# Changing a nanobody against a polyketide cyclase family protein

A methionine on one of the target's helices sat at the centre of the site, ringed by the binder's loops and framework. The target was a polyketide cyclase/dehydrase/lipid transport protein from Actinomycetes, and the binder was a 120-residue nanobody. Nothing was measured in a lab; every structure and outcome came from computation.

Target: MTATGSATLLIDAPRARVREVLLDALSLPSWNSAFLSLAGPAAATLEAEYRITVRPGLKGTFAYEAMDPDLIRMVWQVPGFAEIGDWQFGAEGGRTLVRHDFTHSGPLAAMLRQAYQGVAGLRLDRLQRRLLSG

Starting binder: EVQLVESGGGVVQPGRSLRLSCAASGFTYDNYADHWVRQAPGKGLEWIGNIGSGGSTEYNPSLKSLVTISRDDSTNTLYLQMNSLRAEDTAIYYCARNILDPEFPFIIYWGKGTLVTVSS

Structure prediction before any mutation:
């Protein structure tokens, strides 16, 4: 069972700043509502392993799967549910066009599909808010 | 306090039909989807389908011809109609309510389940 979401937003910040926020894993819970907590190495590498809590009593793992100039891929899972999330970057006149896509798998993916409607756009709005207001 | 209580499970012969009920109480949120999920012995969870608060339904494609989900809003009761039951339909059947909030998509309330055994 799989489900997907997608959104795009033009963010008034350079790509380096956008990537810096996405690669700051320990701060993800402050703007990405998927995570109540995230713990692990301060340095984001493809080898880093993180522990997450997505709601009380529901724990799992998070890792980066790609850290390319034009793509950051985050993967995380809890029992019964996994997400592969992509953040893709384009340049538009000193701003960054960010596309966020995710794919869900596991037995809960079909059940949660409707609740995840609008989540890609919400995450982009929250990313923009963090970039512009600090 | 919120509650979901399934009923209607039991032993049934192959080829027969069975309707399960799920009584919901204590909920105050009006944007949700109600689901039926089952777990056969030694297997993982299998999603059967849902009905939204507005009445629209979706089904697992592999089960679509065998099941119908409905809800009576006047009694806050969710139903699962199953037809032409087979031994492979033996499982614990759960109802669940998922609150549709993109801020918190993992809000799921589960019933305790009702056992259906399809046996001669």
């Amino acid at each position: 069972m799989t489900a997907t979401g997608s959104a795009t937003l033009l963010i008034d910040a350079p790509r380096a700043r956008v990537r810096e926020v996405l690669l700051d894993a320990l701060s993800l819970p402050s703007w990405n509502s998927a995570f109540l907590s995230l713990a692990g190495p301060a340095a984001a590498t493809l080898e880093a392993e993180y522990r997450i809590t997505v709601r009380p009593g529901l724990k799992g793992t998070f890792a980066y799967e790609a850290m390319d100039p034009d793509l950051i891929r985050m993967v995380w899972q809890v029992p019964g549910f996994a997400e592969i999330g992509d953040w893709q970057f384009g340049a538009e006149g000193g701003r960054t066009l960010v596309r966020h896509d995710f794919t869900h798998s596991g037995p809960l993916a079909a059940m949660l599909r409707q609740a995840y409607q609008g989540v890609a756009g919400l995450r982009l709005d929250r990313l923009q808010r963090r970039l512009l207001s600090g | 306090e919120v509650q979901l209580v399934e009923s209607g499970g039991g032993v049934v012969q192959p080829g027969r039909s069975l309707r399960l009920s799920c009584a919901a109480s204590g909920f105050t949120y009006d944007n949700y989807a109600d689901h039926w999920v089952r777990q056969a012995p030694g297997k993982g969870l299998e999603w059967i389908g849902n009905i939204g608060s507005g009445g629209s339904t979706e089904y697992n494609p592999s089960l679509k011809s065998l099941v119908t989900i409905s809800r009576d809003d006047s009694t806050n009761t969710l139903y699962l109609q199953m037809n032409s039951l087979r031994a492979e339909d033996t499982a614990i059947y759960y109802c669940a309510r998922n609150i549709l909030d993109p801020e918190f998509p993992f809000i799921i309330y589960w019933g305790k389940g009702t056992l259906v055994t399809v046996s001669s």

Numbering ran sequentially along each chain, not by an antibody scheme. At the start, binder H35, V37, W47, A96, I108 and W110 surrounded target M111, CDR2 met target R113 and Q114, and CDR3 covered a neighbouring hydrophobic patch. Each round changed the parent, the best binder so far.

## Round 1: H35F, L100Y, P105Y

H35F, L100Y and P105Y made a far looser predicted binder, and were dropped. In the parent, H35 hydrogen-bonded to the backbone of target M111, while L100 and P105 lay along target Q114, A115 and Y116. The variant could not be placed reliably. Phenylalanine cannot make that bond, and the tyrosines may have crowded the helix, but no change was isolated.

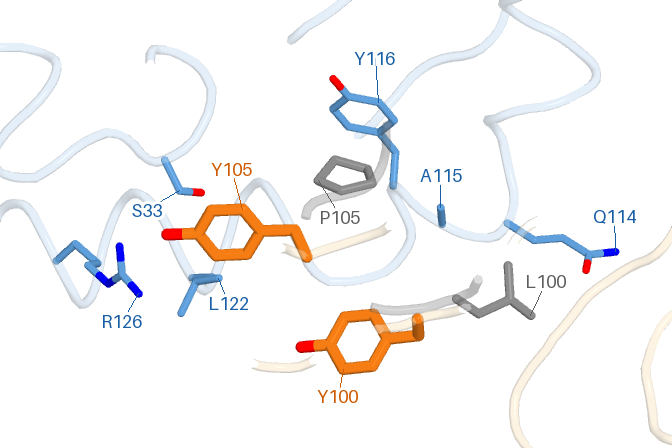
P105Y and L100Y laid onto the parent's pose, with old side chains gray, new ones orange and target residues, including Q114, A115 and Y116, blue. Throughout, dashed lines are the polar contacts of just the one model drawn; a bond that most other predictions lack is treated as absent in the text.

## Round 2: E58N

For predicted binding, E58N was inconsequential, and the parent stayed. This CDR2 glutamate had formed a salt bridge with target R113 and a hydrogen bond with Q114; asparagine only grazed R113. Those bonds apparently added little net benefit.

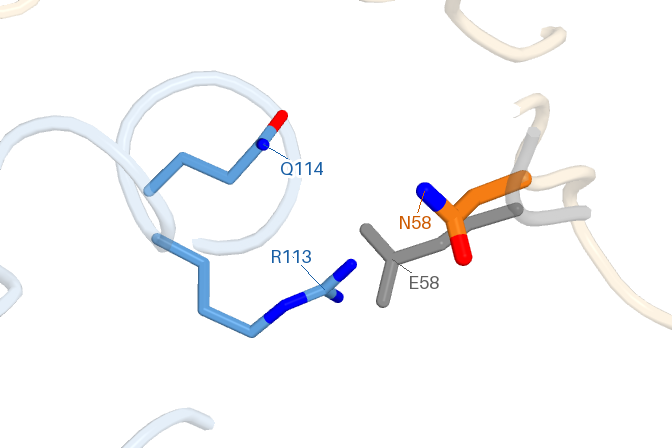
E58N beside target R113 and Q114.

## Round 3: F106M

With F106M, modelled binding was better, and the change was kept. This CDR3 residue held on to target R55, F81, L112 and Y116, and traded target L58 and V78 for V54. Binder P105 also gained target V119. Flexible methionine may have fitted the hydrophobic pocket more easily than a rigid ring.

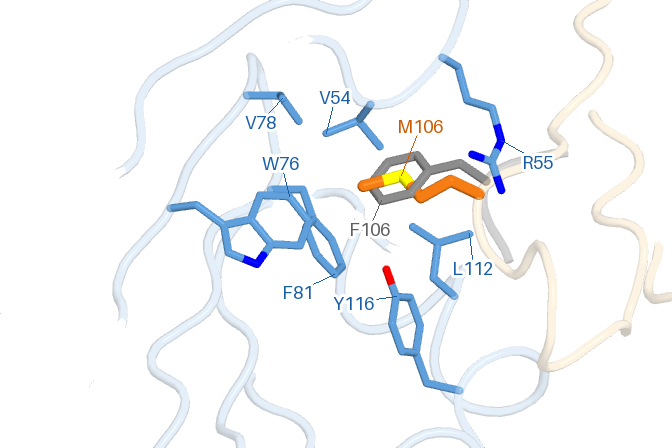
F106M among target V54, R55, F81, L112 and Y116.

## Round 4: A33R

The A33R variant's predicted affinity was lower than the parent's, so alanine stayed. In CDR1, arginine pressed against target Q114, which alanine had only brushed. However, binder P105 lost target V119, and binder M106 lost target V54 and Y116, suggesting that the added bulk disturbed CDR3's seating.

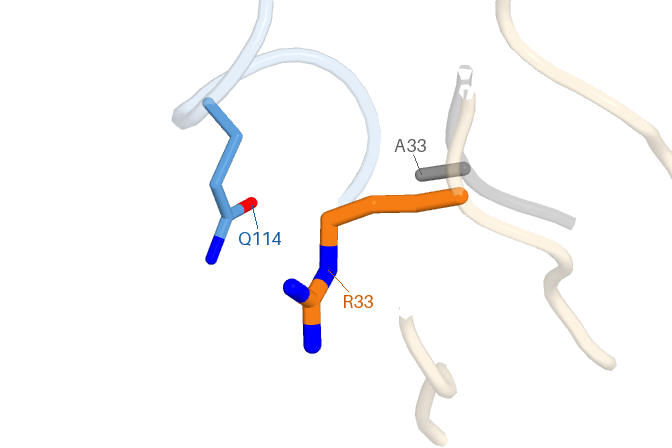
A33R beside target Q114.

## Round 5: I107L

I107L made the binder neither tighter nor looser in prediction, and was set aside. Both isomers only skimmed target R55 from CDR3. Binder L45 gained target L108 while binder M106 lost target Y116, perhaps an even trade.

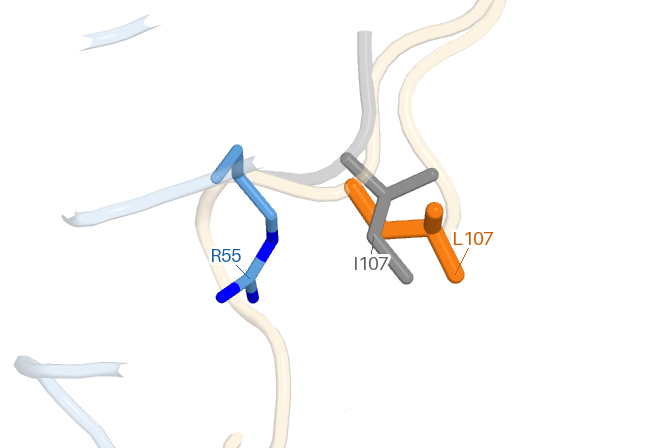
I107L near target R55.

## Round 6: P105L

P105L was very harmful to computed binding, and proline stayed. Leucine still met target A115 and Y116, but not V119. Binder E103 lost its backbone hydrogen bond to target S33 and its contact with L122, and binder M106 lost target V54. These spreading losses suggested that proline's ring held CDR3 in shape.

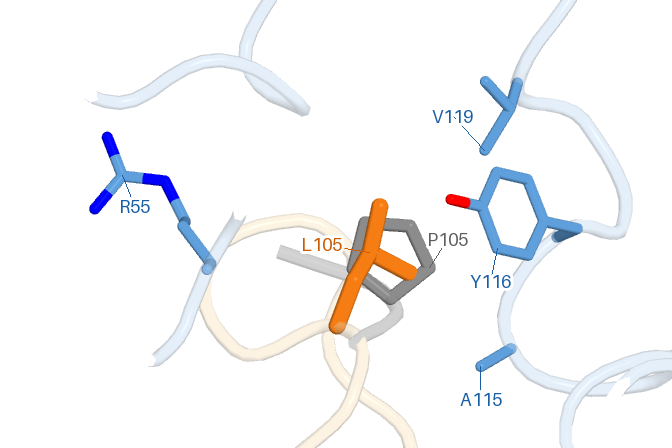
P105L with target A115, Y116 and V119.

## Round 7: E58F, F104N, I107L

Under E58F, F104N and I107L, predicted binding was better, and all three were carried forward. Binder F58 gave up the salt bridge to target R113 and only grazed Q114. In CDR3, N104 hydrogen-bonded to target R55, where phenylalanine had lacked a steady partner, and L107 remained marginal. Binder M106 regained target L58. The new hydrogen bond was a plausible cause, but F104N was never tried alone.

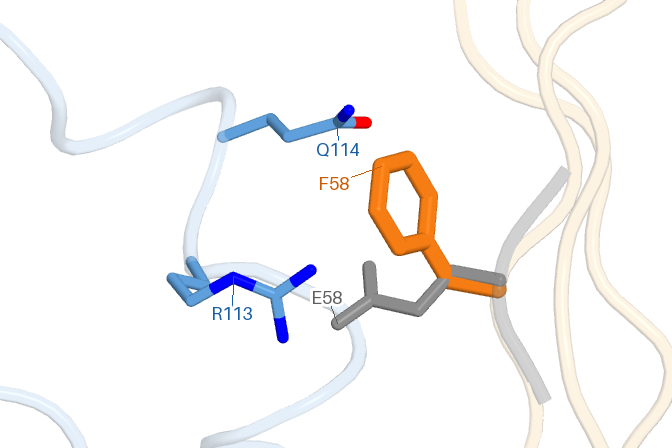
E58F near target R113 and Q114.

## Round 8: N50D

The N50D variant's computed affinity was higher, and it became the parent. Asparagine in CDR2 had scarcely reached target Q114; aspartate hydrogen-bonded to it and formed a salt bridge with target R113, against which binder F58 now rested. A short acid seemed well placed for this pair of hydrogen-bond donors.

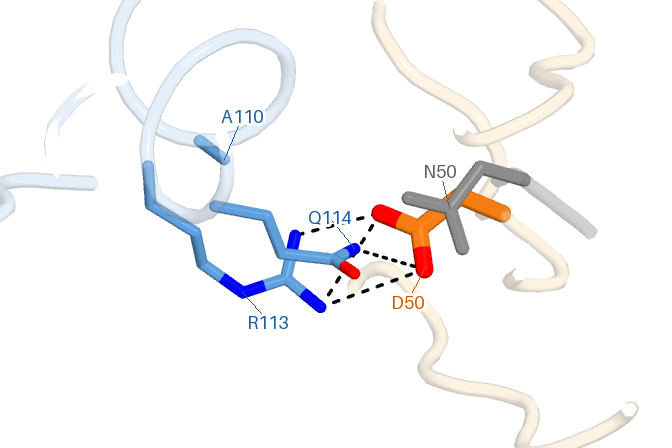
N50D with target A110, R113 and Q114.

## Round 9: H35I

H35I gave a looser predicted binder and was discarded. Isoleucine in CDR1 still touched target M111 but could not hydrogen-bond to its backbone. Binder V37 gained target M111, and binder W110 lost target L108. Packing alone apparently could not replace histidine's polar anchor.

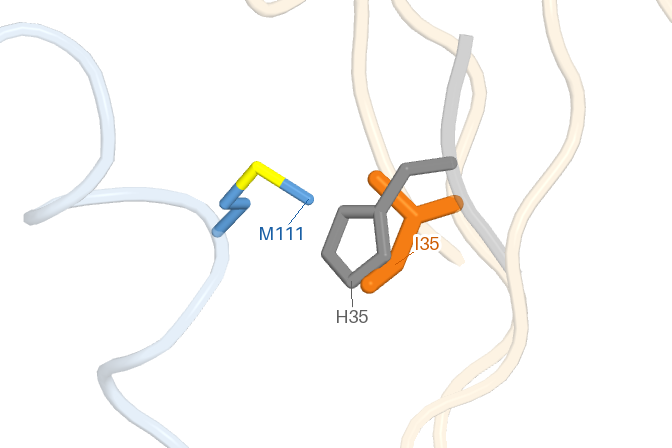
H35I beside target M111.

## Round 10: G52D

G52D made no real difference to modelled binding and was not kept. The CDR2 glycine had no steady contact, and aspartate only brushed target Q114, probably too lightly to matter.

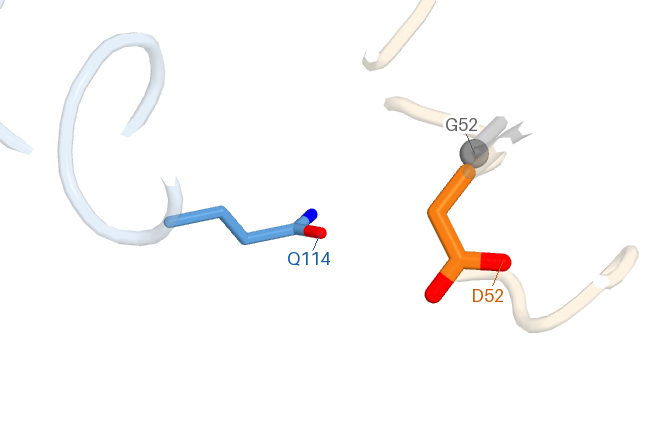
G52D near target Q114.

## Round 11: L100P, N104S, M106F

With L100P, N104S and M106F, predicted binding was far worse, and the parent stood. Binder P100 still met target Q114 and A115, S104 lost target R55, and F106 added target V54, R55 and W76. Binder P105 lost target A115. Wider pocket contact did not rescue the set; the extra proline may have strained CDR3, but the changes could not be separated.

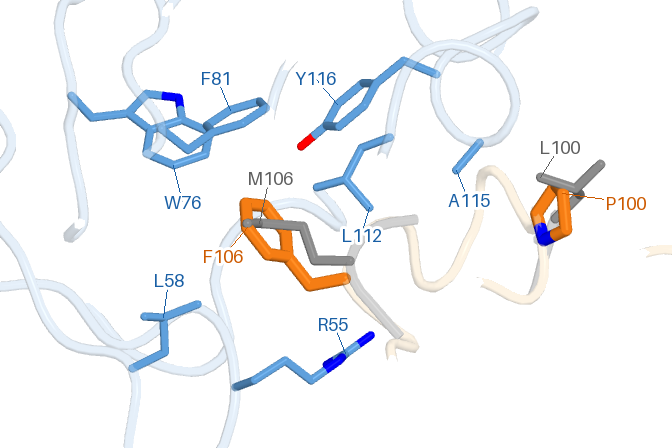
M106F and L100P with target R55, W76, F81, A115 and Y116.

## Round 12: P102K

The P102K variant's expected affinity about matched the parent's, so proline stayed. It had lightly touched target S33, A115, Q117, V119 and L122, whereas lysine lay against target G118 and V119. This part of CDR3 seemed not to need proline's rigidity.

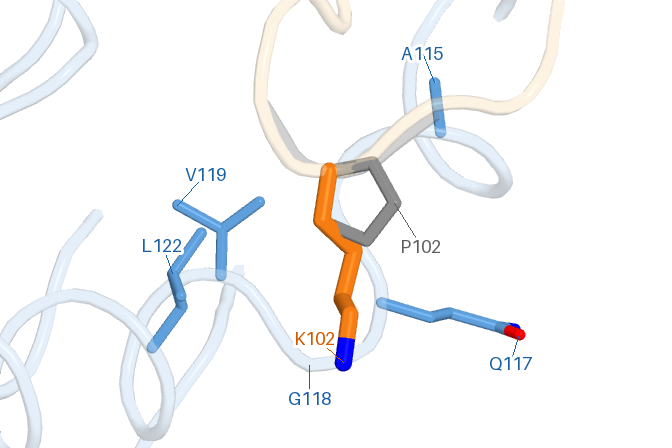
P102K near target G118, V119 and L122.

## Round 13: D50N, N98H, L100P

D50N, N98H and L100P made a much looser binder in prediction, and were rejected. Binder N50 lost the bonds to target R113 and Q114, and F58 also left R113. In CDR3, H98 leaned on target M111 and L112, which asparagine had only grazed, and bonded to the M111 backbone while binder H35 lost that bond. Binder P100 kept leucine's partners. Losing the acid probably contributed, as round 8 suggested, but the others' shares were unresolved.

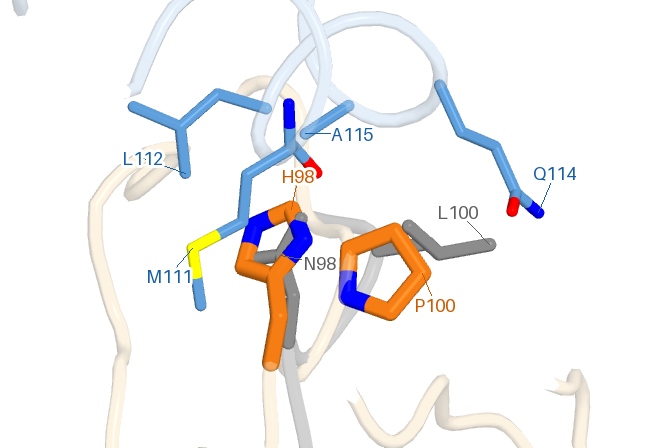
N98H and L100P with target M111, L112, Q114 and A115.

## Round 14: M106G

For computed binding, M106G was very damaging, and methionine stayed. It had nestled among target L58, V78, F81, L112 and Y116; glycine only skimmed target R55, P56 and L112. Removing the side chain presumably emptied the pocket and loosened the loop.

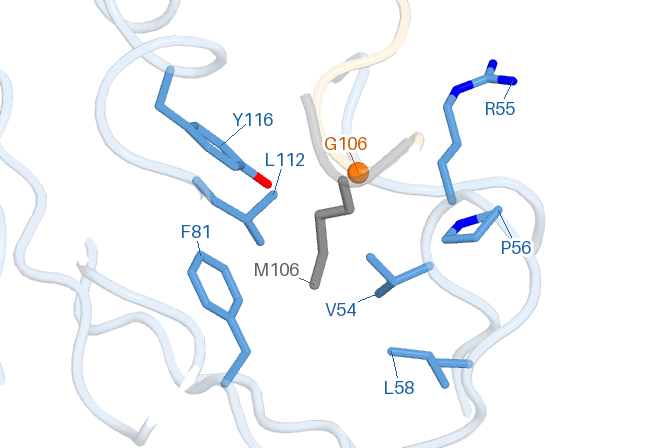
M106G among target L58, F81, L112 and Y116.

## Round 15: H35L, P102V, P105S

Under H35L, P102V and P105S, modelled binding was far worse, and none was kept. The binder took a different pose: its L35 and V102 had no steady contacts, and S105 only grazed target R129. Removing both the bond to target M111 and the proline on target A115 and Y116 may have unseated it.

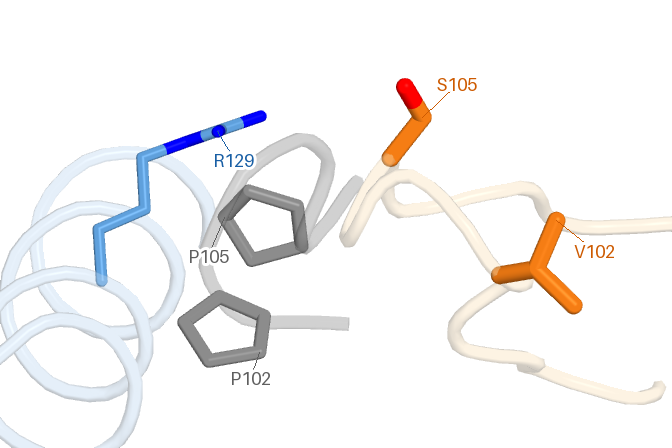
P105S and P102V near target R129, with the parent laid onto the new pose.

## Round 16: I108V

The I108V variant's predicted affinity was about the same, and the parent stayed. The shorter CDR3 side chain kept target M111 but lost L112. Binder M106 gained target W76 and binder L107 gained target P56, possibly compensating.

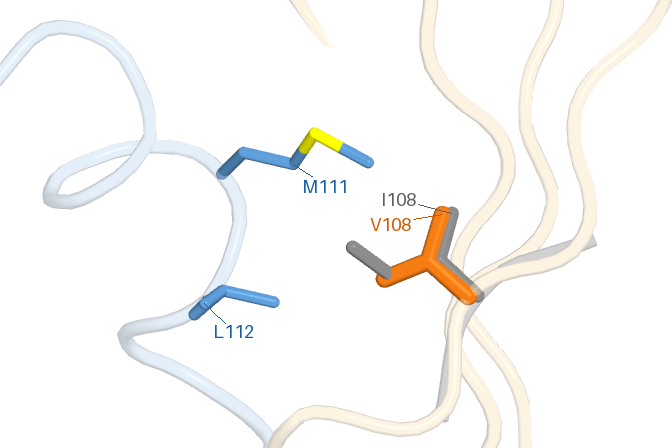
I108V beside target M111 and L112.

## Round 17: L100S

L100S yielded a looser predicted binder and was dropped. Leucine had covered target Q114 and A115, whereas serine hardly reached A115. Binder N98 gained target L112, apparently too little to replace the lost nonpolar cover.

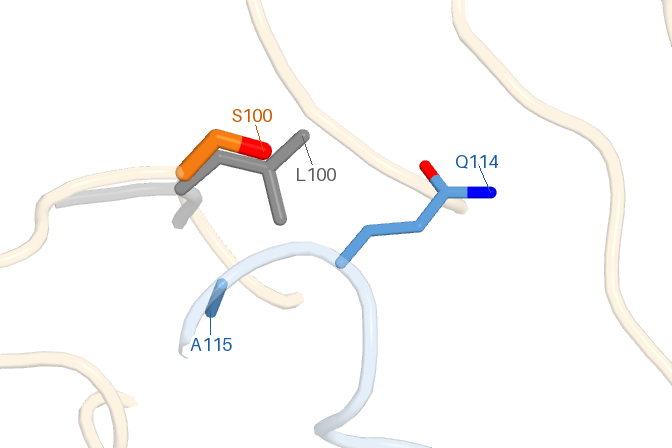
L100S beside target Q114 and A115.

## The resulting design

The best design came from round 8 and carried N50D, E58F, F104N, F106M and I107L. Its predicted binding was far better than the starting binder's, and its interface was modelled with confidence.

Final binder: EVQLVESGGGVVQPGRSLRLSCAASGFTYDNYADHWVRQAPGKGLEWIGDIGSGGSTFYNPSLKSLVTISRDDSTNTLYLQMNSLRAEDTAIYYCARNILDPENPMLIYWGKGTLVTVSS

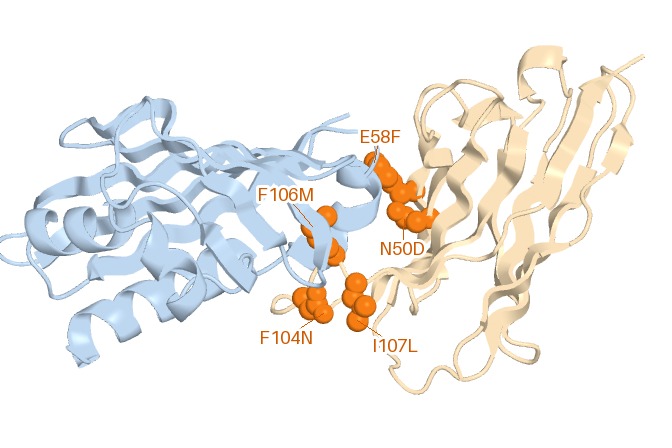
The final complex, target pale blue and binder pale orange, with side chains that differ from the start as orange spheres.

## What this target wanted

Around target M111, the predictions favored a hydrophobic collar of binder W47, I108 and W110, with H35 bonding to the target backbone. They favored aspartate at binder position 50, facing target R113 and Q114. In CDR3 they preferred leucine over serine at 100, proline at 105, and methionine over phenylalanine or glycine at 106, in the pocket by target F81, L112 and Y116. Binder N104 met target R55 and binder E103 paired with target R126, though neither was tested alone.

Binder positions 52, 58, 102, 107 and 108 tolerated the single changes tried, without gain. The predictions disfavored arginine at binder position 33, replacing H35 or P105, and cutting back the side chains at 100 or 106. Both combinations containing proline at 100 also fared far worse.